Side-chain swaps in a minibinder against a Wsv206-like protein

The site on the Wsv206-like protein of Melicertus latisulcatus pemonivirus posed a problem of mixed chemistry. Aromatic rings and a methionine lay among acidic and basic side chains, so a binder had to cover nonpolar surface without burying unpaired charges. All structures and binding outcomes described here were computed, and none was measured.

Target sequence: MAKLLGVKHKKGNIFDKMYRKPNVCICQQCNCVTMIPHGLSLDVVREFGSYANSYGRRKRLTRNIANVETRDKPGTIDFCRGTPCIANLFGQFMFGKSKGPHMIPKTHEDEHMKQWKMKDTKENRLVYFGTCLEELHKELMNATDIDTVVFPYRIGCGLAGGDWFKYMKLIDKFTRELQTKRDNVKVFVLQK

Starting minibinder (63 residues): MEAKEILKKYSKEEYELMKSHVQFHLENIDISIEELDEEFKKNNEDTPALFKAVVEELKEEEK

Folding the sequences together gives this model.
Amino acid sequence: MAKLLGVKHKKGNIFDKMYRKPNVCICQQCNCVTMIPHGLSLDVVREFGSYANSYGRRKRLTRNIANVETRDKPGTIDFCRGTPCIANLFGQFMFGKSKGPHMIPKTHEDEHMKQWKMKDTKENRLVYFGTCLEELHKELMNATDIDTVVFPYRIGCGLAGGDWFKYMKLIDKFTRELQTKRDNVKVFVLQK
Amino acid sequence: MEAKEILKKYSKEEYELMKSHVQFHLENIDISIEELDEEFKKNNEDTPALFKAVVEELKEEEK
């Protein structure tokens, strides 16, 4: 029997108890700037608690916006060790869809984003997601106890507005590259 | 453009990923091809030609 390497599609939910194990890493996408998680990120905090809550590590500027110094940087991750491990991927700067014409409200203004020459465009979000996966690869090379990585269907695409097949290709590339180094790792995209 | 020509423009990995995506939905999700097409266009703006080519190939394989 020969199987193709790469990501596998599987019916399931990232919150299923079969994924609540020490050998599992659950991935989600988070924005870099808000104090309050929404959608799936809210569910992740509710289900797993504070170790998985990147938003809770930020300091408030307004009711829902973090001060600049505690924001996360697009393309980085928060690799939250626990059971299961939660990988929070900062693949977008702002909550919601990328704006067009693009405009950063004053409450979101960020001198670091200007210094880094980063714009929160649809195209750049795809690049940031790819960079997040490069960082995740590095973490997983050190976390050899993790042999199962799961992504929710349409990560980066719901409220954020991304193009799902482009994200699937990045996940598949990540999977193949990881499996070249660690051939026992399984990567699933889970759809309810 | 014909399905054969579209499929030549994509890597084997891209084709196989799209094929597994379509097959998974048809086999495991209670969705018609028409519903899947509408959801795909809504969520996959840049690759509708590859999706359609894969669907056409799968229909031919059933014959």
């Amino acid at each position: 029997m020969a199987k193709l390497l790469g990501v596998k599609h599987k019916k399931g939910n990232i919150f299923d108890k079969m994924y609540r194990k020490p050998n599992v890493c659950i991935c989600q996408q988070c924005n870099c700037v808000t104090m309050i998680p929404h959608g799936l990120s809210l569910d992740v905090v509710r289900e797993f608690g504070s170790y998985a809550n990147s938003y809770g590590r930020r300091k408030r500027l307004t009711r829902n916006i973090a001060n600049v110094e505690t924001r996360d940087k697009p393309g980085t991750i928060d690799f939250c060790r626990g059971t299961p491990c939660i990988a929070n991927l900062f693949g977008q700067f702002m909550f919601g869809k990328s704006k067009g014409p693009h405009m950063i409200p004053k409450t979101h203004e960020d001198e670091h984003m200007k210094q880094w020459k980063m714009k929160d465009t649809k195209e750049n979000r795809l690049v940031y997601f790819g960079t997040c996966l490069e960082e995740l690869h590095k973490e997983l090379m050190n976390a050899t106890d993790i042999d199962t990585v799961v992504f929710p269907y349409r990560i980066g695409c719901g409220l954020a507005g991304g193009d799902w097949f482009k994200y699937m290709k990045l996940i598949d590339k990540f999977t193949r590259e990881l499996q070249t180094k660690r051939d026992n790792v399984k990567v699933f995209v889970l759809q309810k | 453009m014909e399905a054969k020509e579209i499929l030549k423009k994509y890597s084997k990995e891209e084709y196989e990923l799209m094929k597994s995506h379509v097959q998974f939905h048809l086999e495991n999700i209670d969705i018609s091809i028409e519903e899947l097409d509408e959801e795909f266009k809504k969520n996959n703006e840049d690759t509708p030609a590859l999706f359609k080519a894969v669907v056409e190939e799968l229909k031919e394989e059933e014959k």

Each design was made by swapping residues in the template, meaning the best design up to that point, and was compared with it. All swaps were in the binder, and target residues are identified as such.

Design 1. For Glu13→Arg with Asn43→Tyr, the predicted change in binding was negligible. On helix 2, Glu13 had only grazed target Arg176, whereas Arg13 formed a salt bridge with target Asp172 and lay against the like-charged Arg176. On helix 3, Tyr43 traded a hydrogen bond to target Arg154 for packing, and its backbone bonded to that of target Trp164. Charge repulsion and a lost bond from Ser20 to target His9 may have offset these gains.

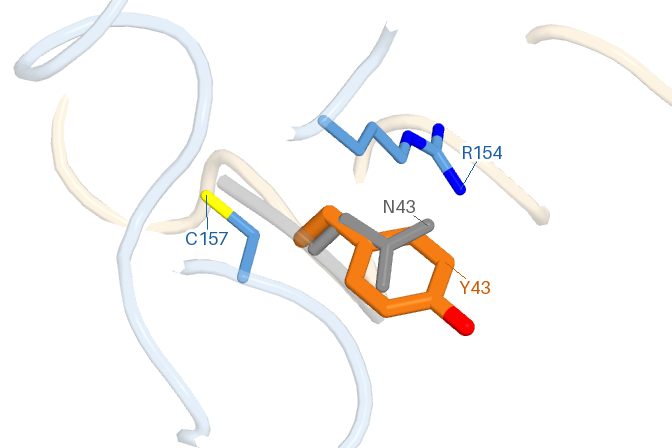
Asn43→Tyr beside target Arg154 and Cys157, with the old side chain in gray, the new one in orange and target residues in blue. Only one of the repeated predictions is pictured each time, with dashes for its possible hydrogen bonds; only those that persist from model to model count as bonds in the text.

Design 2. The Thr47→Asn mutant was expected to bind less avidly than the template. This loop threonine had rested against target Phe165, and the mutant could not be placed reliably on the target. Loss of the threonine methyl group may have mattered in this background.

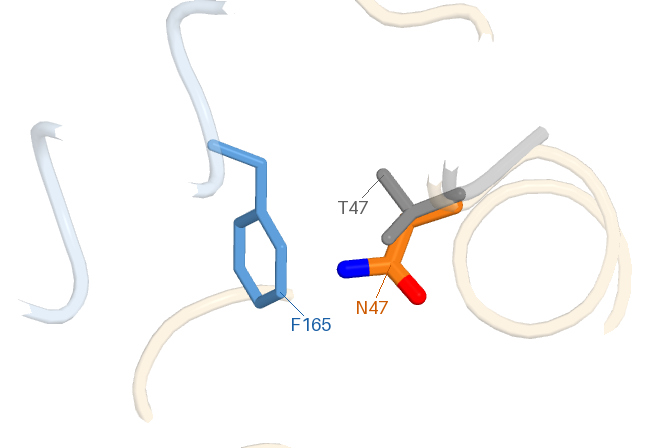
Thr47→Asn beside target Phe165.

Design 3. Swapped into the template, Glu13→Arg, Asn43→Tyr and Asn44→Asp left predicted binding about the same. Arg13 again paired with target Asp172, but Tyr43 only skimmed target Arg154. In the loop, Asp44 gave up the hydrogen bond from Asn44 to the backbone of target Phe165, and Ser20 again lost target His9. The contacts did not show why these losses cost so little.

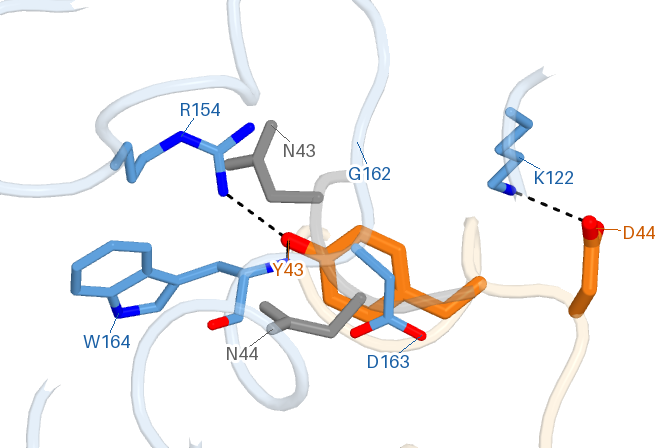
Asn43→Tyr and Asn44→Asp near target Arg154, Gly162, Asp163 and Trp164, with the old binder laid onto the new pose.

Design 4. Carrying His21→Trp, the binder was predicted to attach about as firmly as the template. His21, on helix 2, had contacted target Tyr153 and Met168. The larger indole kept both and reached target His9, so extra ring surface alone appeared to bring little.

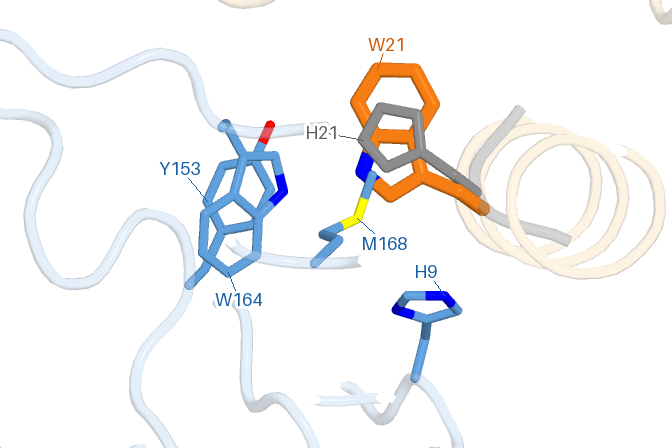
His21→Trp among target His9, Tyr153, Trp164 and Met168.

Design 5. The modelled affinity with Glu13→Arg, His25→Gln and Thr47→Asn was an improvement, and this design replaced the starting sequence as the template. Arg13 gained the salt bridge to target Asp172. On helix 2, Gln25 kept the histidine's hydrogen bond to target Gln191 but shed its packing there and against target Tyr153. Asn47 lay against target Phe165, as threonine had. No single swap could be credited, and since Thr47→Asn alone had been unfavorable, its neighbors apparently compensated for it or altered its effect.

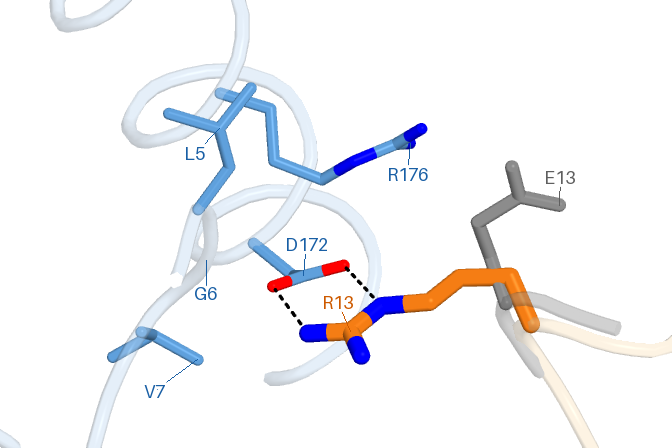
Glu13→Arg near target Asp172 and Arg176.

Design 6. For Asn28→Tyr with Asn47→Val, the predicted change in binding was a large decrease. Asn28, on helix 2, had made a backbone hydrogen bond with target Lys11, and Asn47 had touched target Phe165. No dependable model of the new complex emerged, so the cause remained unresolved.

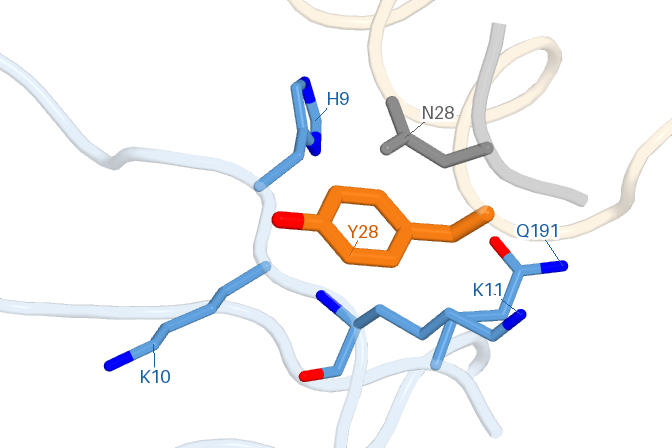
Asn28→Tyr near target His9, Lys10, Lys11 and Gln191, with the variant laid onto the earlier design's pose.

Design 7. The mutant with Arg13→His and Glu14→Arg was expected to bind far less avidly than the template. These helix 2 neighbors had formed salt bridges with target Asp172 and Lys169, respectively. The new binding mode was uncertain, but a mostly neutral histidine would weaken the first pair, and arginine would turn the second into a repulsion.

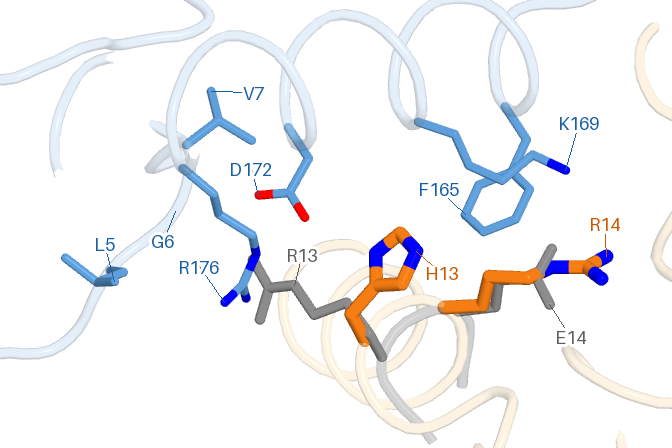
Arg13→His and Glu14→Arg near target Phe165, Lys169, Asp172 and Arg176.

Design 8. Swapped into the template, Leu17→Gln, Phe24→Leu and Asp46→Phe severely impaired predicted binding. On helix 2, Leu17 had nestled among target Phe165, Met168, Lys169 and Asp172, while Phe24 had covered target His9, Lys10, Lys11 and Gln191. Loop residue Asp46 had paired with target Lys166. The variant had no trustworthy placement, and added polarity at 17, a missing ring at 24 or lost charge at 46 could each have contributed.

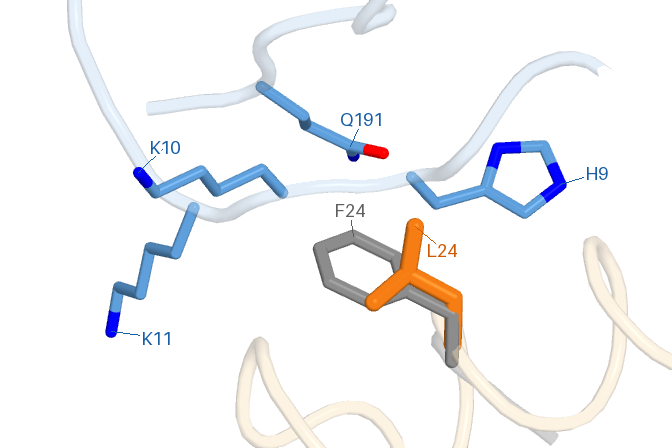
Phe24→Leu near target His9, Lys10, Lys11 and Gln191, with the variant laid onto the earlier design's pose.

Design 9. Carrying His21→Tyr, the binder was predicted to attach more firmly, and it became the template. Tyr21 retained the contacts with target Tyr153 and Met168, reached target His9 and Trp164, and hydrogen-bonded to Tyr153. Tryptophan had also reached His9 without benefit, albeit in an earlier template, which suggested that the hydrogen bond or the fit against Trp164 made the difference. The gain came although Ser20 lost its bond to target His9 and Asn43 its packing against target Arg154.

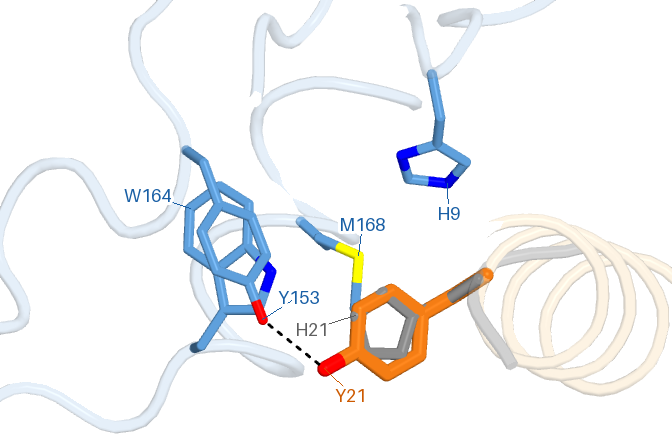
His21→Tyr among target His9, Tyr153, Trp164 and Met168.

Design 10. For Asn43→Tyr with Leu50→Phe, the predicted change in binding was an increase, and both swaps were carried forward. Asn43 had by now made only glancing contacts, whereas Tyr43 lay along target Arg154, hydrogen-bonded to it and made a backbone-to-backbone bond with target Trp164. On helix 4, Phe50 met target Phe165 as leucine had, now ring against ring. Asn44 and Glu45 gained polar contacts, while Asn47 left Phe165. Designs 1 and 3 had contained Tyr43 without benefit, so the gain may have required Phe50 or the newer template.

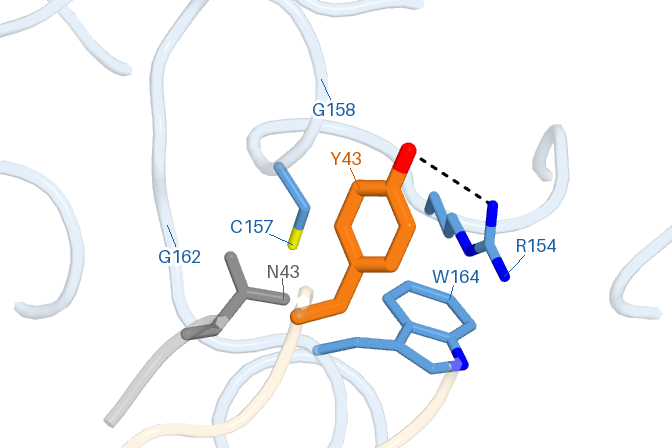
Asn43→Tyr near target Arg154, Cys157 and Trp164.

Design 11. The modelled affinity with Phe24→Trp, Ile29→Ser and Asp46→Gln showed a steep decline. Trp24 kept the contacts of phenylalanine and added a hydrogen bond to the backbone of target His9. However, the small Ser29 on helix 2 nearly lost touch with target Gln191, and neutral Gln46 forfeited the salt bridge to target Lys166. Tyr43 and Asn44 also lost their bonds to the target backbone, and these losses probably outweighed anything the indole offered.

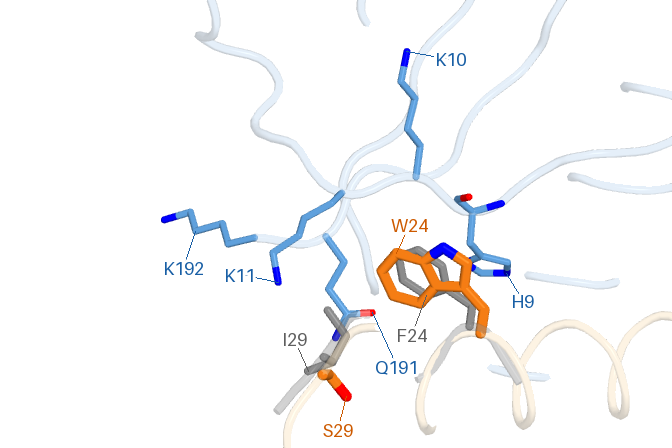
Phe24→Trp and Ile29→Ser near target His9, Lys10, Lys11 and Gln191.

Design 12. The mutant with Ile29→Met and Ala53→Val was expected to bind much as the template did, and was not retained. Met29 kept the isoleucine's contact with target Gln191 and extended to target Lys11, with no evident benefit. Position 53, on helix 4, made no consistent target contact in either form.

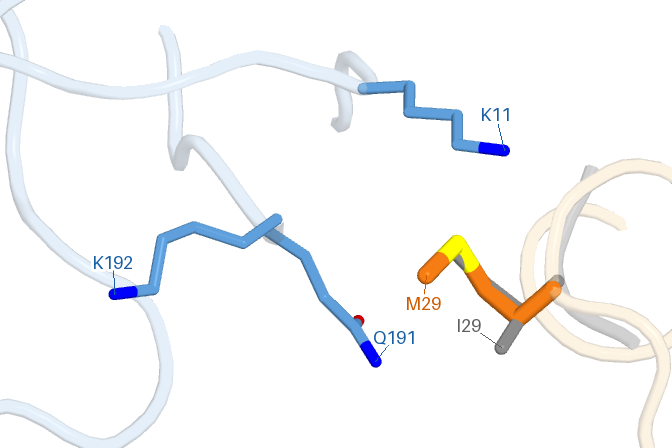
Ile29→Met near target Lys11, Gln191 and Lys192.

Design 13. Swapped into the template, Ile29→Met and Glu45→Pro did not appreciably alter predicted binding, and neither was kept. Met29 again reached target Lys11. Loop residue Glu45 had made a salt bridge with target Lys122 and a backbone hydrogen bond with target Asp163, whereas Pro45 simply rested on Asp163. Binder Asp46 took over both polar interactions, which may explain the tolerance.

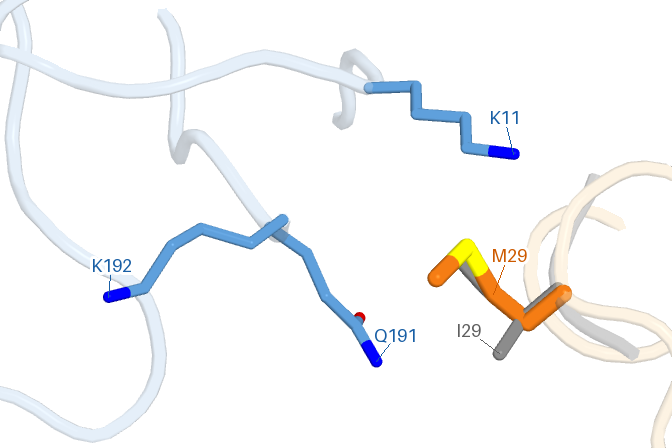
Ile29→Met beside target Lys11, Gln191 and Lys192.

Design 14. Carrying Tyr43→Glu and Asp46→Leu, the binder was predicted to attach far less firmly. Glu43 formed a salt bridge with target Arg154 but lacked the tyrosine's packing and its backbone bond to target Trp164. Binder Glu39 lost its own bridge to Arg154, so the new pair may merely have displaced an old one. Leu46 exchanged the bridge to target Lys166 for contact with target Phe165 and a backbone bond to target Asp163, while Asn44 and Glu45 lost hydrogen bonds.

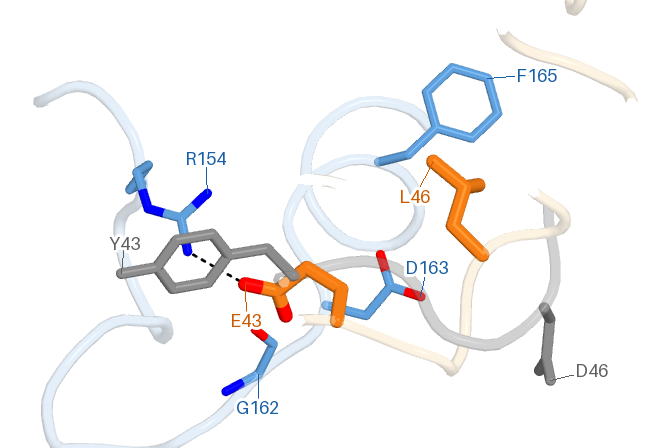
Tyr43→Glu and Asp46→Leu near target Arg154, Asp163 and Phe165, with the old binder laid onto the new pose.

Design 15. For Lys42→Gly, the predicted change in binding was a large decrease. Neither residue held a lasting target contact, yet Tyr43 and Asn44 lost their bonds to the target backbone and Glu45 its bridge to target Lys122. Glycine is flexible and favors helices poorly, so it probably loosened helix 3 and the adjoining loop.

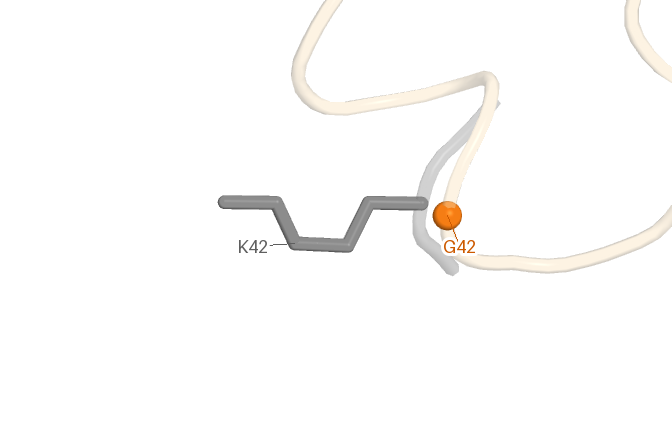
Lys42→Gly, with no target residue close enough to be drawn.

Design 16. The modelled affinity with Gln25→Ile and Glu39→Lys fell far below that of the template. Ile25 could not replace the hydrogen bond to target Gln191, and the charge reversal on helix 3 removed the salt bridge to target Arg154. Neither new side chain engaged the target steadily, and Ile29 and Tyr43 also lost contacts. Either missing polar interaction could have been responsible.

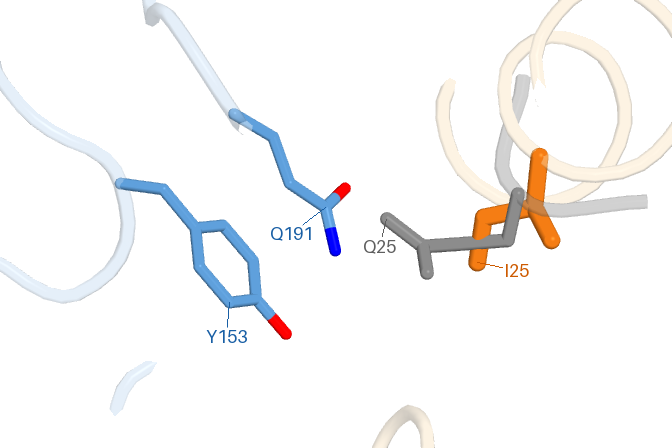
Gln25→Ile near target Tyr153 and Gln191.

Design 17. The mutant with Asp46→Glu and Phe50→His was expected to bind far less avidly. Glu46 preserved the salt bridge to target Lys166, but His50 no longer held against target Phe165, and binder residues 43 to 45 lost their backbone-mediated hydrogen bonds. The more polar ring was a plausible cause, although the longer acid might also have shifted the loop.

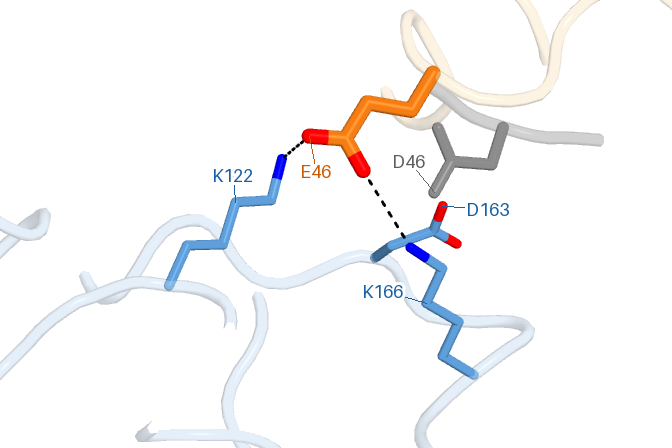
Asp46→Glu near target Lys122, Asp163 and Lys166.

Design 18. Swapped into the template, Asn28→Glu and Leu58→Val boosted predicted binding, and both were kept. Position 28 only brushed target Lys11 before and after, and position 58, on helix 4, had no stable target contact. Elsewhere, Glu39 gained packing and a hydrogen bond with target Tyr153. Attraction between Glu28 and the target's lysines was conceivable, but the contacts of the swapped residues did not explain the result.

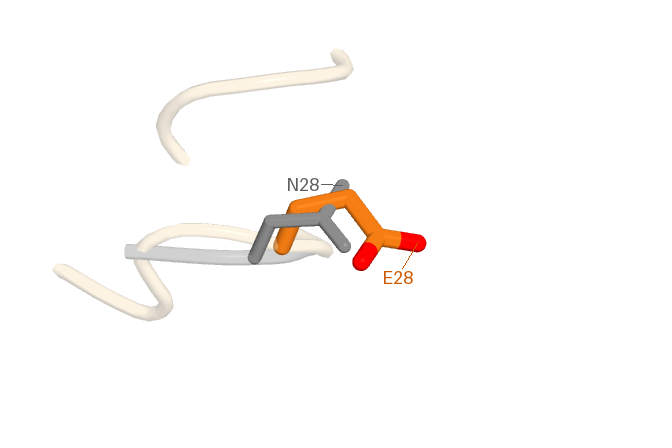
Asn28→Glu, with no target residue near enough to be drawn.

Design 18 was the best overall, with a confidently modelled interface and far better predicted binding than the start. It carried Glu13→Arg, His21→Tyr, His25→Gln, Asn28→Glu, Asn43→Tyr, Thr47→Asn, Leu50→Phe and Leu58→Val.

Final sequence: MEAKEILKKYSKREYELMKSYVQFQLEEIDISIEELDEEFKKYNEDNPAFFKAVVEEVKEEEK

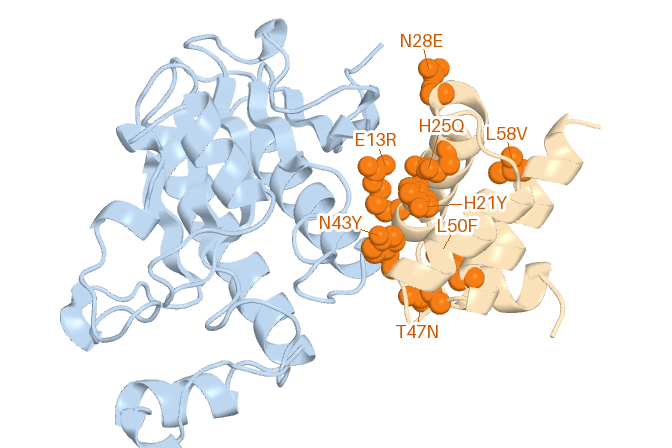
The whole final complex, with the target in pale blue, the binder in pale orange and side chains that differ from the start as orange spheres.

Overall, the predictions favored nonpolar cover for target Phe165, supplied by binder Leu17, Met18 and Phe50, next to a hydrogen-bonding ring, Tyr21, at target Tyr153 and Trp164. Along the target's strands they favored the ring of Phe24, with polar Gln25 and a hydrophobic isoleucine or methionine at 29 facing target Gln191. Complementary charges surrounded this core: binder Arg13, Glu14, Glu39 and Asp46 met target Asp172, Lys169, Arg154 and Lys166, respectively. The best models also laid Tyr43 against target Arg154 and hydrogen-bonded binder residues 43 to 45 to target residues 163 to 165.

The predictions disfavored glycine at binder position 42, even though it made no steady contact with the target. On the less direct evidence of combined swaps, they also argued against positive charge at 14 or 39, polar replacements at 17, 29 or 50, loss of the ring at 24 or 43, a nonpolar residue at 25 and removal of the acid at 46.